# Side-chain substitutions in an antibody Fv against a glyoxalase-family protein

The target was a glyoxalase/bleomycin resistance protein/dioxygenase from Actinomycetes.

Target sequence (residues named without a prefix): MNAPTTTRPGAWPTLSYRDAEAAVRYLTEVVGFTESVVHPGGPDRPIAHAELLWPDGGGIMFGSEPTEPRWSGSAGGPGTGTAYLSTDDVAGVAARVAAAGWTVLRELAETDYGSREFAFLDPEGNAWSVGSYPGAQGG

Starting Fv (heavy chain H: and light chain L:, each numbered sequentially): VH: QVQLVQSGAEVKKPGASVKVSCKAFGYTFTEFYLHWVRQAPGQGLEWVGWIKPESGRTNYAQKFQGRVTMTRDTSISTAYMELSRLRSDDTAVYYCAREIGKFFGLAIWGQGTMVTVSS VL: DIQMTQSPSSVSASVGDRVTIACRASESVGKYFNWYQQRPGKAPQLLIYAADNLASGVPSRFSGSGSGTDFTLTINSLQPEDFATYYCQQNMSSPSTFGGGTKLEIK

Computed backbone of the complex, before any changes:
Amino acid sequence: MNAPTTTRPGAWPTLSYRDAEAAVRYLTEVVGFTESVVHPGGPDRPIAHAELLWPDGGGIMFGSEPTEPRWSGSAGGPGTGTAYLSTDDVAGVAARVAAAGWTVLRELAETDYGSREFAFLDPEGNAWSVGSYPGAQGG
Amino acid sequence: QVQLVQSGAEVKKPGASVKVSCKAFGYTFTEFYLHWVRQAPGQGLEWVGWIKPESGRTNYAQKFQGRVTMTRDTSISTAYMELSRLRSDDTAVYYCAREIGKFFGLAIWGQGTMVTVSS
Amino acid sequence: DIQMTQSPSSVSASVGDRVTIACRASESVGKYFNWYQQRPGKAPQLLIYAADNLASGVPSRFSGSGSGTDFTLTINSLQPEDFATYYCQQNMSSPSTFGGGTKLEIK
């Protein structure tokens, strides 16, 4: 599909990372996000705000812990978030996660509903599921 | 050939500043992160920080925060590291090094710049 | 900061020997772990990246293994040019940190 989506995403999961500079790099290099916005903070908070975009639509926001106000990241802090990412390249993500030595929670497999999926923990314990199922499209 | 060429040795007094340059050849300068690593005489390697040449964004080791500034000039493919308020324990060889591109191994190293801080 | 502990700090060996150098990270670094060789008076050279991948031009007698916290560099048939200092490095989290080095000397 070559048509670019013109729909601006209205929902932006917010996550928390103790080392948000590392997170920008590995979420782009291993998981496959693209960097959109990175605003530096001060010495206590090296990244005030980061936005990463997912190639198939949507994105995430995060910054360095501790945040002020606290609600701007995961309420439970680093390692408490979870998200599902839809992609046609599930095997590519799985290969990069394995090459990075990250914890795999569910091995790559086909589900009963025809999705290829796997799940993993990133370095700070946020959980990610990746699958070929695009979600119900409502139409 | 892919290569990083650094500026020459510097002798400085305590309290002064030094600015070391690192010019890149043979690759697209903005495509790879560039790190600075130092080595005091007879000692091991110590990471100082990195710069992302495309944006100018930097990340410094905490012990250098407030004393180090890393910059670059993309028109001449050159990175710089400036270290201020020099102390005798800043005496070291300072290397610039380019990432391999993934897993962040430092594949290409400059020849090193000796910075000597003495009264 | 993630501490990188190398052992041994020095090893004495003969040409043809097999040598193993260990490095332990204080926290998991996955495979964001590299090995470098440094000959006297020279800049370091990358040997192994991502724990177990040989860098370009590195002889196959070098190998790396490990993931997480425990890593090993193995040299299977020492050559005269291998007598140098070896450093491990994690590059997962800031600050990137190096081990204290292992000096490999001729017996």

All structures and binding effects described here were computed, and only experiments could confirm them.

## CDR-H3 and CDR-L1 against the target helices

Round 1 introduced H:E99L in CDR-H3, and predicted binding was far weaker. The glutamate had formed a salt bridge with R25, on a target helix. Leucine is similar in size but cannot offset the arginine's positive charge, and the variant could not be placed reliably on the target. The charge pair therefore appeared to anchor the complex. The starting design remained the parent, the best design so far and the basis for the next substitution.

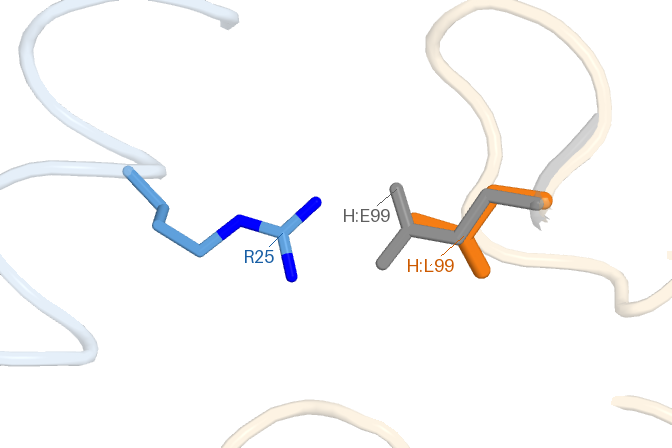
H:E99L is laid onto the parent's pose beside R25, with the old side chain gray, the new one orange and the target blue. Here and below, any dashes link polar atoms that lie close in one sampled model; the text counts only contacts that most of the models share.

In round 2, L:K31T in CDR-L1 gave a large predicted loss. The lysine had rested against A100, at the end of a helix, and the two backbones had shared a hydrogen bond. With threonine, no dependable binding geometry emerged. Threonine has the same backbone groups, but its short, β-branched side chain may have packed less well or shifted the loop that presented them.

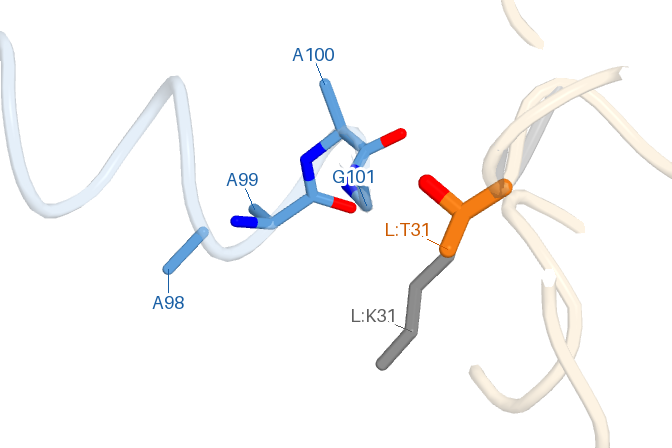
L:K31T is overlaid on the parent's pose near target residues A98, A99, A100 and G101.

With H:F104I in round 3, the modelled interface deteriorated sharply. This CDR-H3 phenylalanine had lain against R25 and E29, one helical turn apart, whereas the isoleucine variant's position on the target was uncertain. A flat ring can cover the aliphatic stems of long charged residues and interact with arginine's guanidinium group. Hydrophobicity alone was apparently not enough.

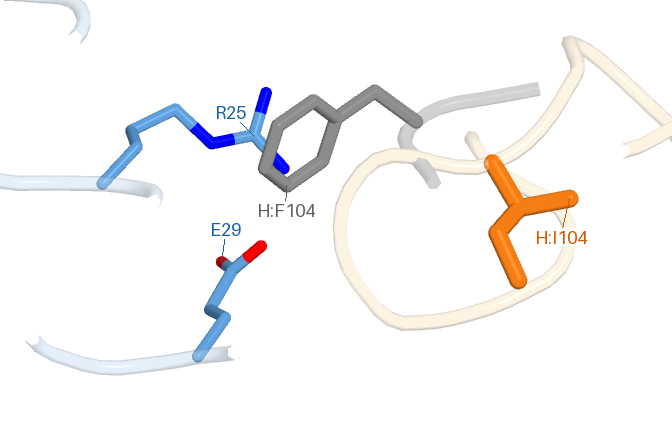
H:F104I is shown with target residues R25 and E29.

Round 4 changed the adjacent ring with H:F103L and left predicted binding about the same. Phenylalanine had contacted A99 and A100. Leucine instead lay against R25 and Y26 and made a backbone hydrogen bond to E29, while H:F104 lost its contacts with R25 and E29. The new interactions seemed to compensate for the old ones, and the parent was kept.

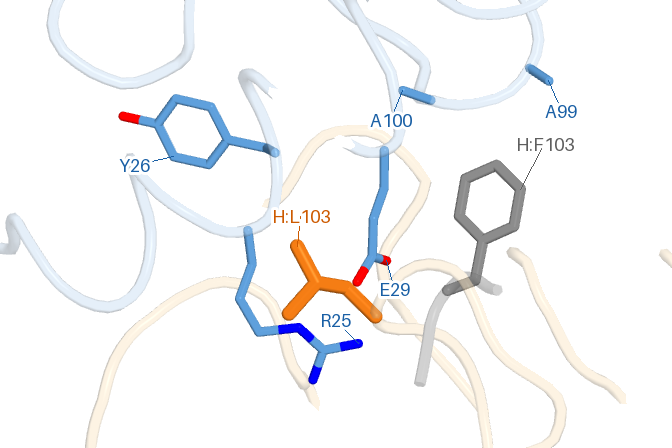
H:F103L appears with target residues R25, Y26, E29, A99 and A100.

H:G101R, tested in round 5, was expected to have little effect on affinity. Glycine at this CDR-H3 position had only grazed E29, and arginine did no more, while H:F103 lost contact with A100. Placing a positive charge near a glutamate was not sufficient to create a salt bridge, which also needs suitable geometry. The substitution was not retained.

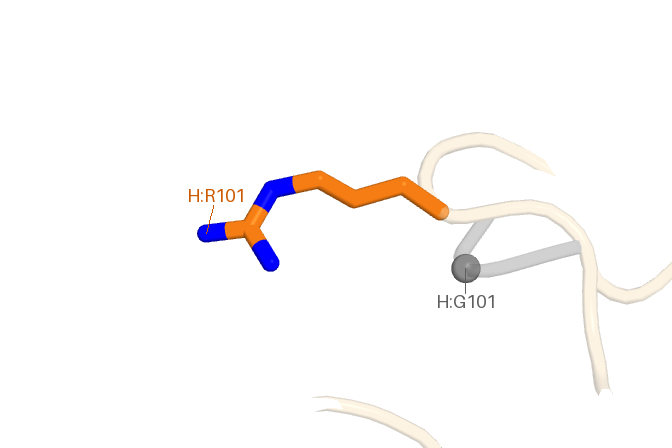
H:G101R is shown with no target residue close enough to be drawn.

## The light chain around Y26, W102 and P123

Round 6 made L:Y32F in CDR-L1, and the modelled interface improved. Tyrosine had contacted A100, and phenylalanine kept that contact while also reaching V30 and W102. The two side chains differ only by a hydroxyl group, which is costly to bury without a hydrogen-bonding partner. Removing it probably let the ring settle into this nonpolar patch. The variant became the parent.

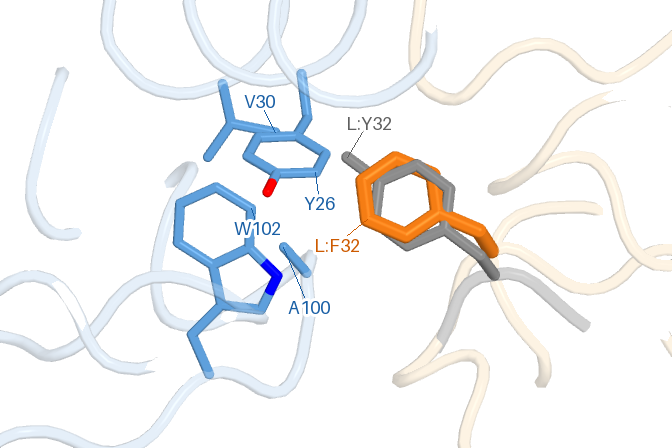
L:Y32F is shown among target residues Y26, V30, A100 and W102.

In round 7, L:M92W in CDR-L3 was expected to reduce affinity greatly. Methionine had leaned on P123, in a target loop, but the tryptophan variant had no well-defined placement. Methionine can bend to fit a confined space, whereas the broad, rigid indole probably demanded more room than was available.

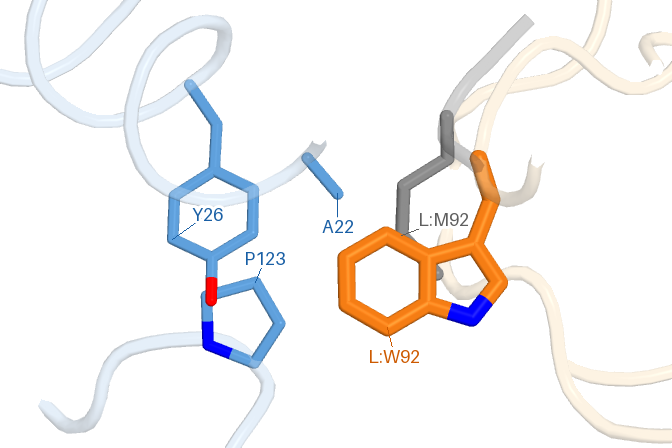
L:M92W appears beside target residues A22, Y26 and P123.

Round 8 tried L:M92L at the same position and produced a predicted gain. Leucine preserved the contact with P123 and added one with Y26. It is close to methionine in volume, but branched and less flexible, so it may have filled the space between the two target rings more snugly. L:M92L joined L:Y32F in the parent.

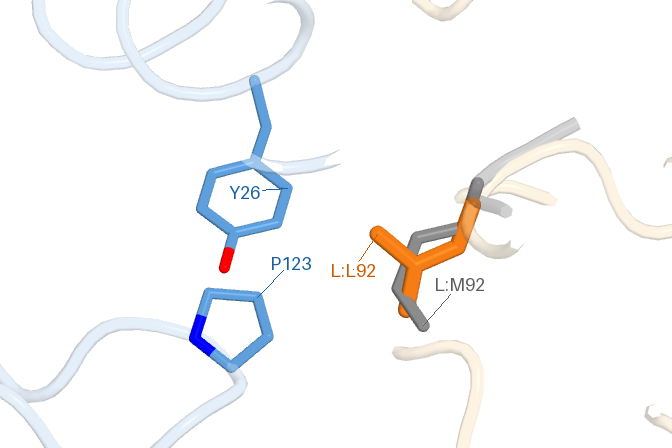
L:M92L is shown with target residues Y26 and P123.

## The heavy chain around R25

Predicted binding was much weaker with H:E99K in round 9. The substitution replaced the acidic partner of R25 with a positive side chain, and no reliable arrangement of the complex remained. Repulsion plausibly contributed, although the result with neutral leucine suggested that losing the salt bridge was damaging enough.

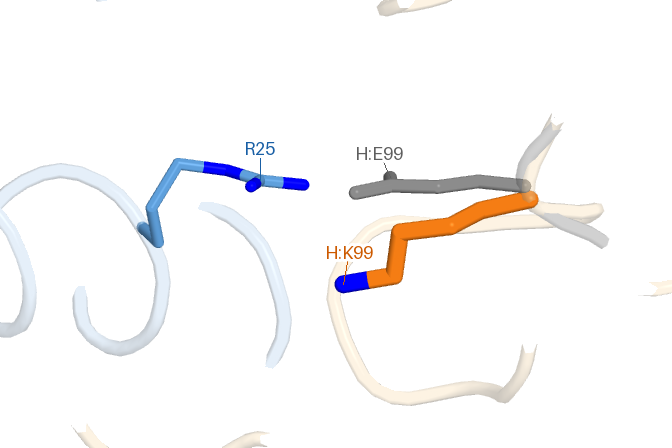
H:E99K is superimposed on the parent's pose next to target residue R25.

Round 10 placed H:Y33D in CDR-H1, and the result was a predicted loss. Tyrosine had packed against R25, which the shorter aspartate scarcely reached. The salt bridge between H:K52 in CDR-H2 and E35 on a target strand also disappeared. Although an acid might seem a natural partner for arginine, the ring's reach and surface appeared more useful here. The parent was unchanged.

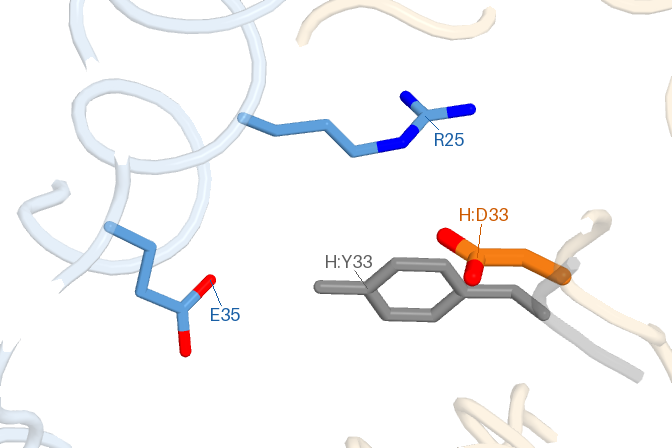
H:Y33D is drawn with target residues R25 and E35.

## The surface from R25 to V30 and A100

In round 11, L:F32W made the modelled interface deteriorate severely. Tryptophan retained phenylalanine's contacts with V30, A100 and W102 and added Y26, while neighbouring L:K31 lost the contact it had by then made with A99. These changes did not readily explain so large a loss. The bigger ring may have strained the fit of CDR-L1 even as it touched more of the target.

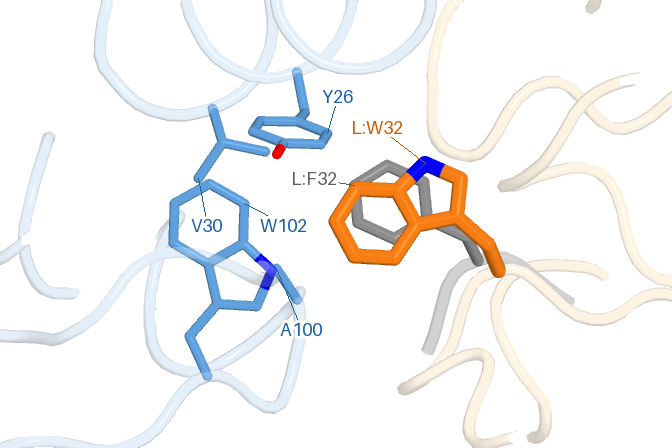
L:F32W is shown among target residues Y26, V30, A100 and W102.

L:F32M, in round 12, brought neither a clear predicted gain nor a loss. Methionine held on to A100 and W102 but not V30, and L:K31 again lost A99, so that lapse alone was unlikely to explain the tryptophan result. Taken together, the variants suggested that this position suited a nonpolar side chain of moderate size, aromatic or not. Phenylalanine stayed in the parent.

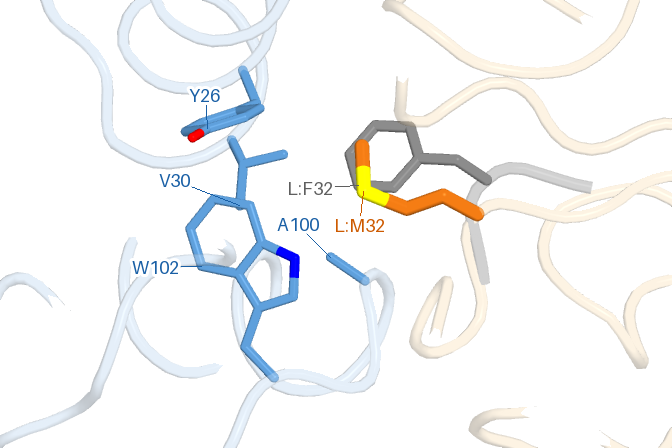
L:F32M appears with target residues Y26, V30, A100 and W102.

Round 13 returned to CDR-H3 with H:E99W, which was expected to reduce affinity sharply. Without the glutamate's salt bridge to R25, the Fv again could not be positioned with confidence. Aliphatic, basic and aromatic replacements had all fared alike, pointing to the missing carboxylate as the common cause.

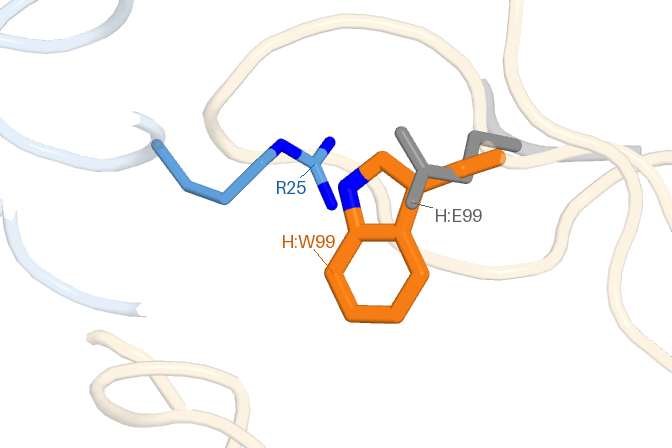
H:E99W is laid onto the parent's pose beside target residue R25.

After H:F103R in round 14, predicted binding was weaker. In this parent, the phenylalanine had covered V30, A99 and A100. Arginine made no lasting contact with the target, and L:F32 lost V30 as well. Since leucine had been tolerated here, the likely difficulty was bringing a charged, strongly hydrated group against a nonpolar surface. The substitution was set aside.

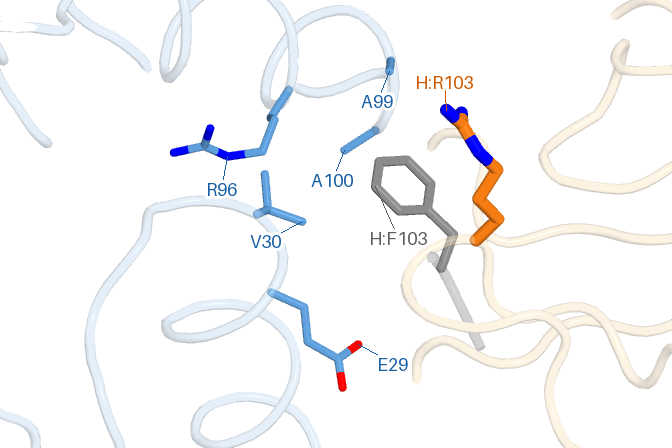
H:F103R is shown with target residues E29, V30, R96, A99 and A100.

## CDR-L3 beside D19 and E21

Round 15 introduced L:P95N in CDR-L3, and predicted binding was stronger. Neither proline nor asparagine made a persistent contact with the target. However, adjacent L:S94 supplemented its backbone hydrogen bond to D19, in a target loop, with a further hydrogen bond to that residue and packing against E21. Proline restricts backbone geometry, so replacing it may have freed the loop to present the serine more favorably. L:P95N was carried into the parent.

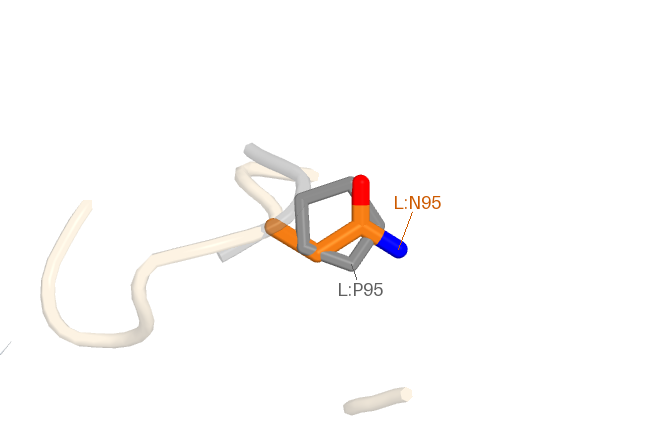
L:P95N is shown with no target residue near enough to be drawn.

In round 16, L:S94L gave a predicted loss. Leucine maintained the backbone hydrogen bond to D19 and the contact with E21, but the additional hydrogen bond to D19 was gone. That bond presumably depended on serine's hydroxyl, for which a hydrocarbon side chain offers no equivalent.

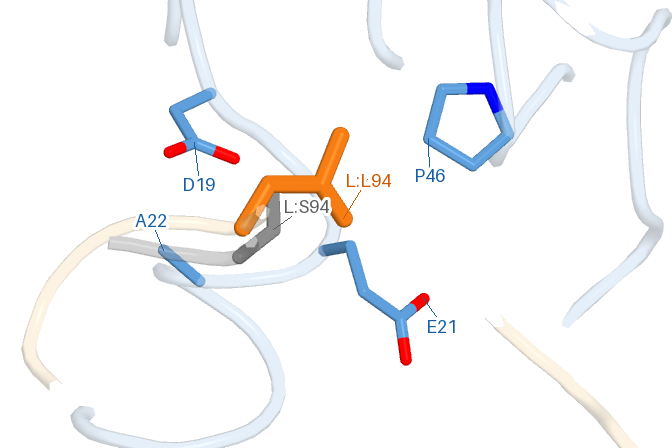
L:S94L appears with target residues D19, E21, A22 and P46.

Round 17 tested L:S94Y, and the modelled interface deteriorated. Tyrosine kept the backbone hydrogen bond and the contact with E21, but packed against D19 in place of serine's additional hydrogen bond. Its hydroxyl lies much farther from the backbone and probably could not take up the same position. As with leucine, extra bulk did not seem to repay the loss of a well-placed polar group, and serine was retained.

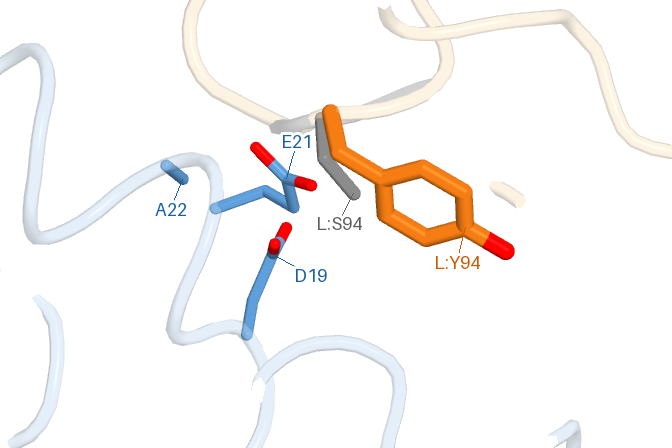
L:S94Y is drawn beside target residues D19, E21 and A22.

## The interface as a whole

The best design was the variant from round 15, carrying L:Y32F, L:M92L and L:P95N with an unchanged heavy chain. Its predicted binding was far stronger than that of the starting Fv, and its interface was modelled with confidence.

Final Fv: VH: QVQLVQSGAEVKKPGASVKVSCKAFGYTFTEFYLHWVRQAPGQGLEWVGWIKPESGRTNYAQKFQGRVTMTRDTSISTAYMELSRLRSDDTAVYYCAREIGKFFGLAIWGQGTMVTVSS VL: DIQMTQSPSSVSASVGDRVTIACRASESVGKFFNWYQQRPGKAPQLLIYAADNLASGVPSRFSGSGSGTDFTLTINSLQPEDFATYYCQQNLSSNSTFGGGTKLEIK

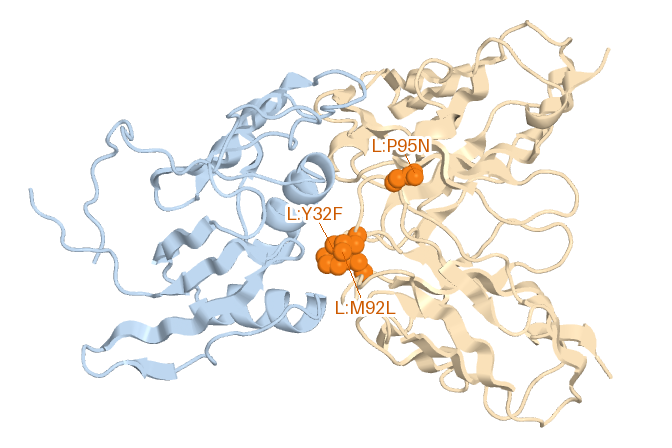
The final complex is shown with the target pale blue, the binder pale orange and the side chains that differ from the start as orange spheres.

On the heavy chain, the predictions favored charge pairing supported by aromatic packing. R25 was best served by glutamate at H:99, flanked by the rings of H:Y33 and H:F104. In CDR-H2, H:K52 and H:R57 formed salt bridges with E35, H:R57 also paired with E21 and touched V38, and H:W50 and H:N59 lay against E21. These CDR-H2 positions were never varied, so their individual importance remained untested.

Across the nonpolar surface formed by Y26, V30, A99, A100, W102 and P123, the predictions favored hydrophobic side chains of moderate size: phenylalanine or methionine at L:32, leucine at L:92 and phenylalanine at H:103, where leucine was tolerated with different contacts. They also favored lysine at L:31 against A100, and the small hydroxyl side chain of L:S94 beside D19, with asparagine rather than proline following it.

The predictions argued against removing the acid at H:99, placing tryptophan at L:32 or L:92, or introducing aspartate at H:33 or arginine at H:103. They likewise disfavored the β-branched replacements tried at L:31 and H:104, and bulky side chains at L:94.